Researcher: The surface this nanobody covers on Immunity protein 22, from Gimesia, spans strands, helices and loops, with many acidic side chains among hydrophobic ones.

Target sequence: MRFETDGKISLWLFQETADEDLDDDILKTQFGITTYDEDMLEVGGSDEWKMTPLRKVFEPMSYSASWVEDALASAKELGIKKCRRAFLILNFAYDPQKVQNPLPADPVFLGVFDYADDD

Starting nanobody: QVQLVESGGGVVQPGRSLRLSCAASGFYYGGFSMGWYRQAPGKQRELVASIRNLDGRTNYADSVKGRFTISRDNSKNTMYLQMNSLKPEDTAVYYCAKVPPGSSGTRAFYWGQGTQVTVSS

Modeller: The structures and binding effects are all predictions; none of these binders has been made or assayed. Numbering is sequential along each chain, and residues belong to the binder unless marked as the target's.

Researcher: What do Phe109→Arg and Tyr110→Ile do in CDR3?

Modeller: The pair is predicted to be neutral, so the start remains the reference, our best design so far. Arg109 trades contact with target Tyr63 for salt bridges to target Asp117 and Asp119. Ile110 still touches target Pro60 but loses the hydrogen bond to target Glu59's backbone. Gains and losses may cancel.

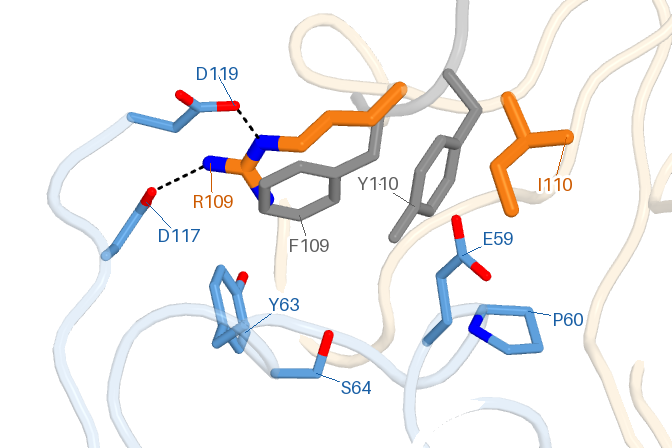
Phe109→Arg and Tyr110→Ile near target Glu59, Pro60, Tyr63, Asp117 and Asp119, with old side chains gray, new ones orange and target residues blue. Each close-up shows one of several predicted models, with close polar atoms joined by dashes; the description keeps to bonds found in a majority of the models.

Researcher: And Pro101→His, also in CDR3?

Modeller: It is predicted to be strongly deleterious. Proline nestles against target Met40, Glu42 and Leu90. Histidine may not fit there, though the mutant cannot be placed reliably enough to tell.

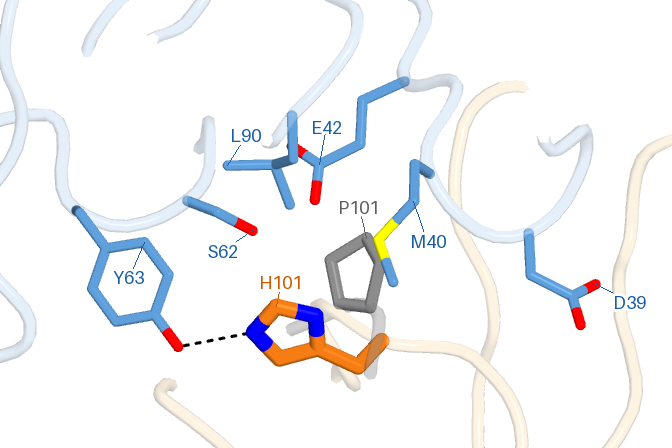
Pro101→His near target Met40, Glu42 and Leu90.

Researcher: What about Gly31→Tyr in CDR1 with Pro100→Leu in CDR3?

Modeller: This mutant is predicted to be deleterious. Leu100 keeps contact with target Tyr63 and adds target Ser62. Tyr31 touches target Leu22 and Val43, but two backbone hydrogen bonds disappear: from position 31 to target Val43, and from Tyr28 to target Gly45. That lost pairing may be the cost.

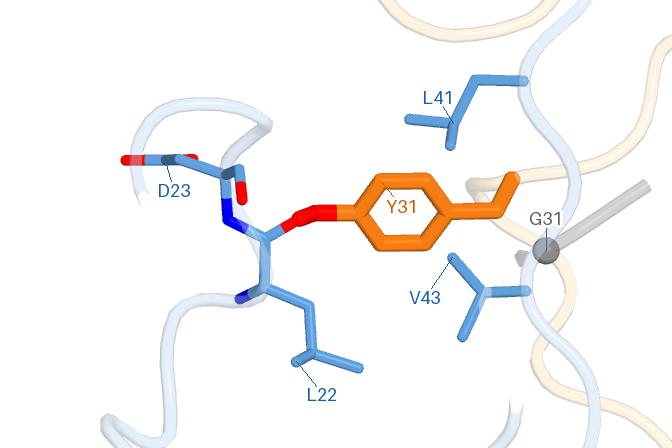
Gly31→Tyr near target Leu22 and Val43.

Researcher: Pro100→Ser alone?

Modeller: Predicted to be strongly beneficial, it becomes the reference. Proline rests on target Tyr63, whereas serine only grazes target Glu42 and Ser62. Nearby, Lys98 gains a hydrogen bond to target Pro60's backbone. Removing proline's rigid ring may let the loop settle better.

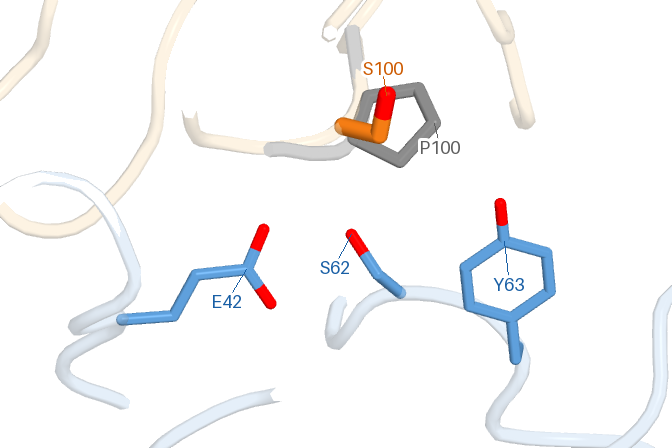
Pro100→Ser near target Glu42, Ser62 and Tyr63.

Researcher: How does Gly31→Arg fare with Leu54→Phe in CDR2?

Modeller: Together they are predicted to be strongly deleterious. Phe54 keeps contact with target Leu41 and exchanges target Glu38 for Val43. Arg31 touches that valine without glycine's backbone bond, and Phe32 loses contact with target Val43 and Gly44. Disturbed CDR1 pairing is plausible, though neither substitution is isolated.

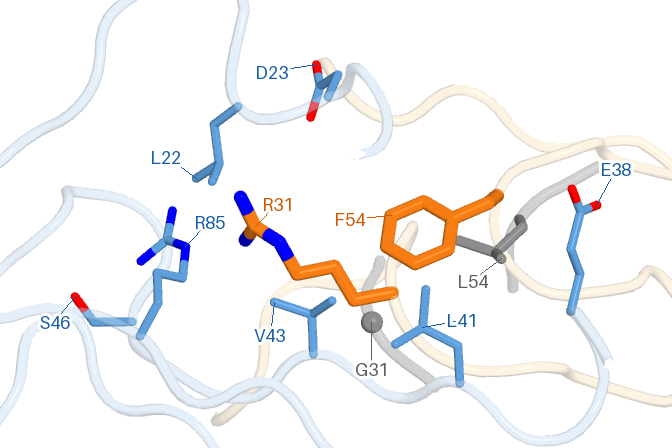
Gly31→Arg and Leu54→Phe near target Glu38, Leu41 and Val43.

Researcher: And Tyr29→Leu in CDR1 with Ser100→Leu?

Modeller: The combination is predicted to be beneficial, and both enter the reference. Position 29 has no consistent target contact before or after. Leu100 reaches target Tyr63, which serine does not, while Arg52 gains a salt bridge and Asn53 a hydrogen bond with target Glu38. Either substitution could be responsible.

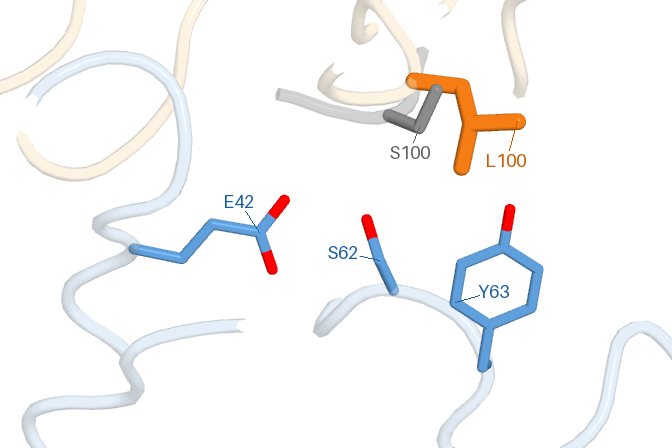
Ser100→Leu near target Glu42, Ser62 and Tyr63.

Researcher: What follows from Phe32→Lys in CDR1 with Leu100→Ile?

Modeller: The effect is predicted to be strongly deleterious. In the reference, Phe32 lies across target Glu42, Val43, Gly44, Pro60 and Met61, and Leu100 meets target Tyr63. The mutant's placement is uncertain; burying a charge or crowding the loop's backbone with isoleucine could be costly.

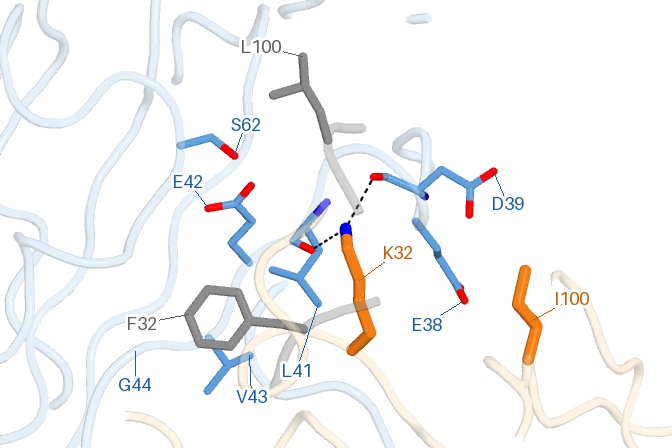
Phe32→Lys and Leu100→Ile near target Glu42, Val43, Gly44 and Ser62.

Researcher: Arg52→Lys, in CDR2?

Modeller: That is predicted to be deleterious. Arginine forms salt bridges with target Glu38 and Asp39, lysine only with the latter. Arg57 gains a bridge to that aspartate, but Asn53 and Leu54 lose contacts. Arginine's broad charged group probably spans neighbouring acids better.

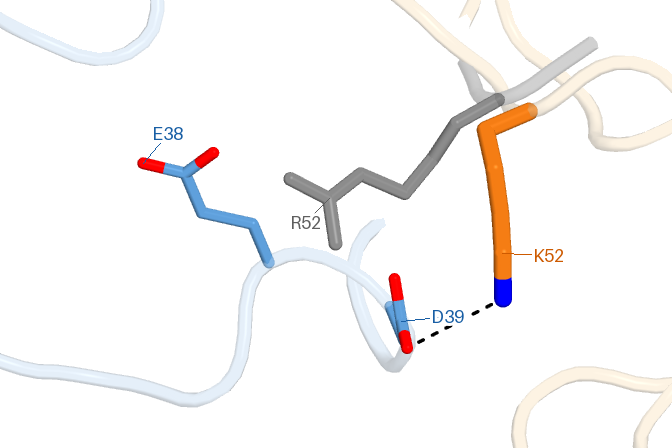
Arg52→Lys near target Glu38 and Asp39.

Researcher: What about Gly102→Glu and Arg107→Gly in CDR3?

Modeller: They are predicted to be deleterious together. Gly102 only brushes target Met40, while Glu102 hydrogen-bonds to target Asn91. Gly107 gives up arginine's salt bridge to target Asp117. Both make the loop more negative, which probably suits this acidic surface poorly.

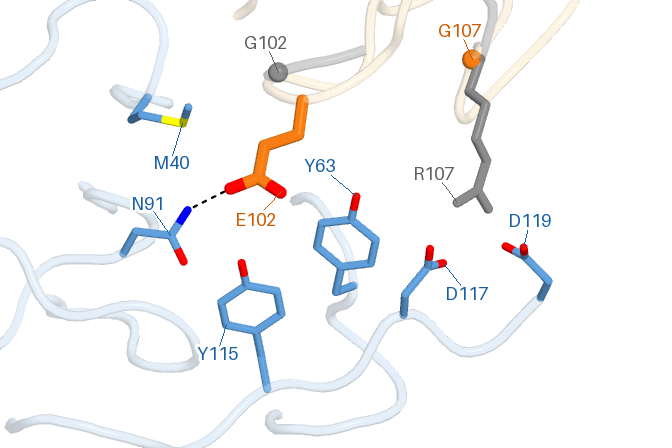
Gly102→Glu and Arg107→Gly near target Met40, Asn91 and Asp117.

Researcher: And Val99→Leu with Arg107→Asn, in the same loop?

Modeller: This pair, too, is predicted to be deleterious. Either side chain at 99 merely skims the target, while Asn107 loses the bridge to target Asp117. The missing charge is a likely contributor, although CDR2 also sheds contacts.

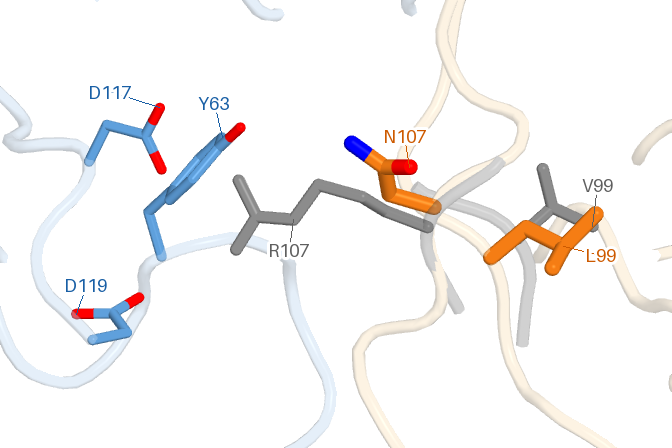
Val99→Leu and Arg107→Asn with target Tyr63, Asp117 and Asp119.

Researcher: What does Phe32→Tyr do?

Modeller: It is predicted to be neutral, so phenylalanine stays. Tyrosine keeps the ring's contacts except target Gly44, and its hydroxyl brings no evident advantage.

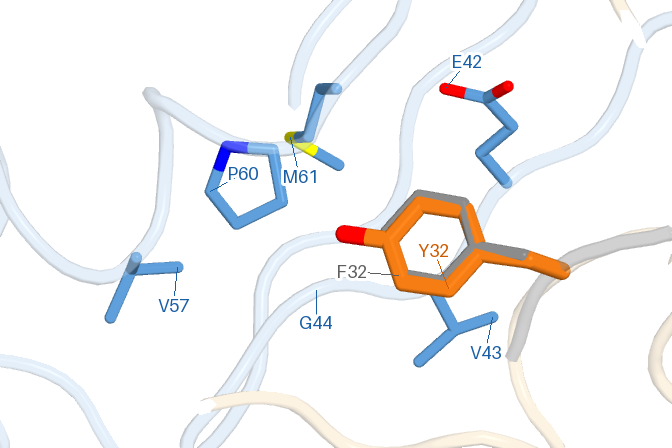
Phe32→Tyr near target Glu42, Val43, Gly44, Pro60 and Met61.

Researcher: Gly26→Ile with Tyr28→Trp, both in CDR1?

Modeller: The mutant is predicted to be deleterious. Position 26 stays marginal to the interface. Trp28 preserves tyrosine's backbone bond to target Gly45 and contacts with target Val43 and Arg85, adding target Asp47. Phe32, Arg52 and Asn53 lose contacts, so the cost may be indirect.

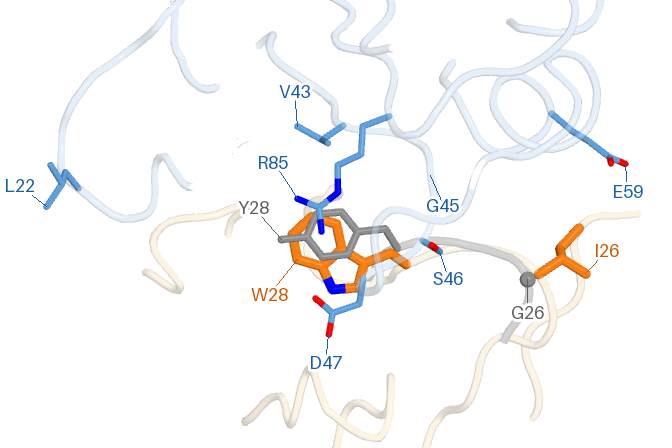
Gly26→Ile and Tyr28→Trp near target Val43, Gly45, Asp47, Glu59 and Arg85.

Researcher: And Gly31→Val by itself?

Modeller: Valine is predicted to be strongly deleterious. It touches target Trp49, but the backbone bonds from position 31 to target Val43 and from Tyr28 to target Gly45 both vanish. As with tyrosine and arginine, a side chain here seems to obstruct close backbone pairing.

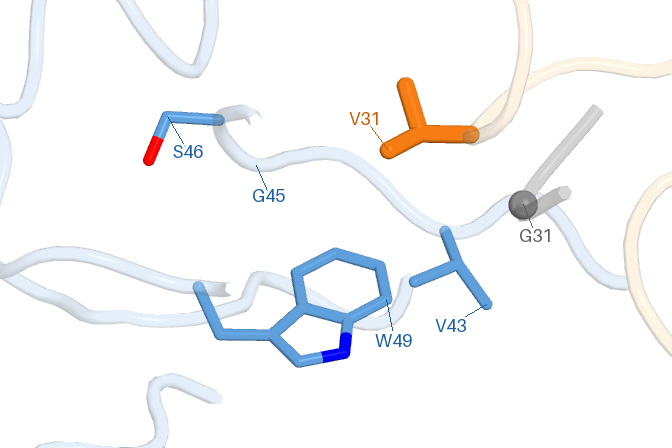
Gly31→Val near target Val43, Gly45 and Trp49.

Researcher: How about Phe32→Val with Thr106→Ser in CDR3?

Modeller: The reference stands, as these are predicted to be neutral. Of phenylalanine's partners, Val32 retains only target Glu42, and neither residue at 106 engages the target consistently. Gly102 gains a backbone bond to target Asp39, while Lys98 and Tyr110 lose hydrogen bonds. The contacts do not readily explain this tolerance.

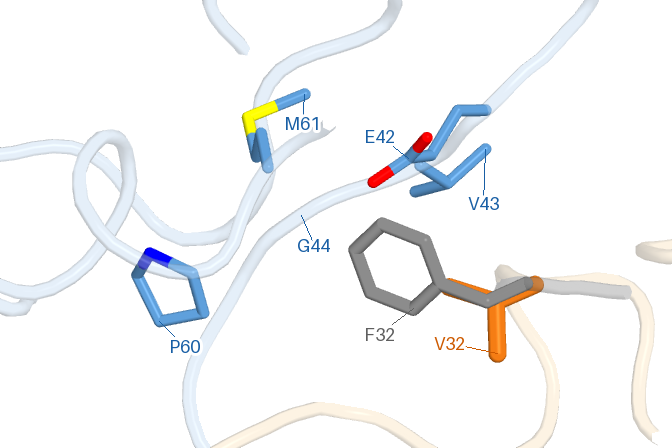
Phe32→Val near target Glu42, Val43, Pro60 and Met61.

Researcher: Lys98→Leu with Gly102→Tyr, in CDR3?

Modeller: That combination is predicted to be strongly deleterious. Leu98 touches target Pro60 but cannot replace lysine's salt bridge to target Glu42 or hydrogen bond to target Ser62. Tyr102 presses against target Met40 and Leu90, where glycine makes little contact, and the binder shifts. Lost charge, added bulk or both may be responsible.

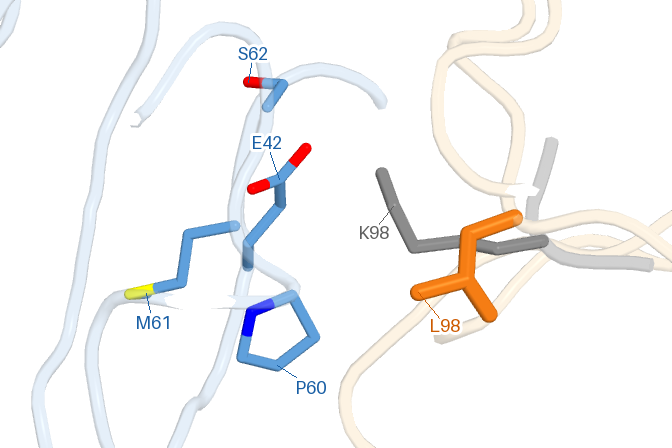
Lys98→Leu near target Glu42, Pro60 and Ser62.

Researcher: And Asn53→Ser in CDR2 with Phe109→Asp?

Modeller: These are predicted to be beneficial, and both join the reference. Ser53 keeps the hydrogen bond to target Leu41's backbone, while losing asparagine's packing there and its bond to target Glu38. Neither Phe109 nor Asp109 makes a lasting target contact in this background, so the contacts leave the gain unexplained.

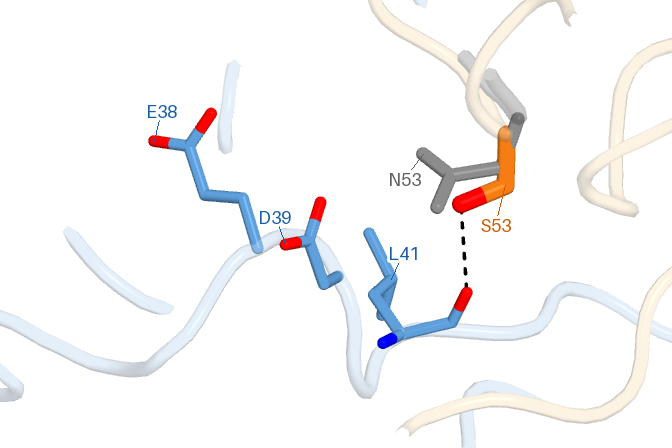
Asn53→Ser near target Glu38, Asp39 and Leu41.

Researcher: Which design is best overall?

Modeller: The one carrying Tyr29→Leu, Asn53→Ser, Pro100→Leu and Phe109→Asp. It is predicted to be far better than the start, with a confidently modelled interface.

Its sequence: QVQLVESGGGVVQPGRSLRLSCAASGFYLGGFSMGWYRQAPGKQRELVASIRSLDGRTNYADSVKGRFTISRDNSKNTMYLQMNSLKPEDTAVYYCAKVLPGSSGTRADYWGQGTQVTVSS

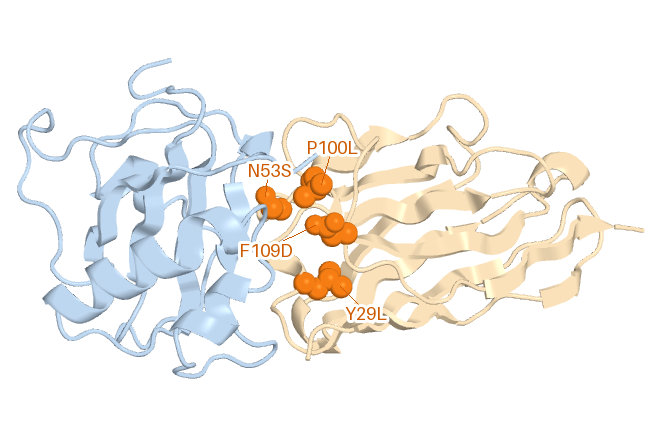
The final complex, with the target pale blue, the binder pale orange and side chains that differ from the start as orange spheres.

Researcher: What does this target want from a binder?

Modeller: The predictions favor close CDR1 backbone pairing, with Gly31 against target Val43 and Tyr28 against target Gly45. They also favor well-placed positive charges: Arg52 at target Glu38 and Asp39 and, judging from paired substitutions, Lys98 at target Glu42 and Arg107 at target Asp117.

Proline is preferred to histidine at 101, beside target Met40 and Leu90, whereas the better designs have serine or leucine instead of proline at 100. Position 32 accepts phenylalanine or tyrosine, and valine in one paired mutant. The predictions argue against bulk at 31, lysine at 52 and, less certainly, a charge at 32 or removal of the CDR3 salt bridges.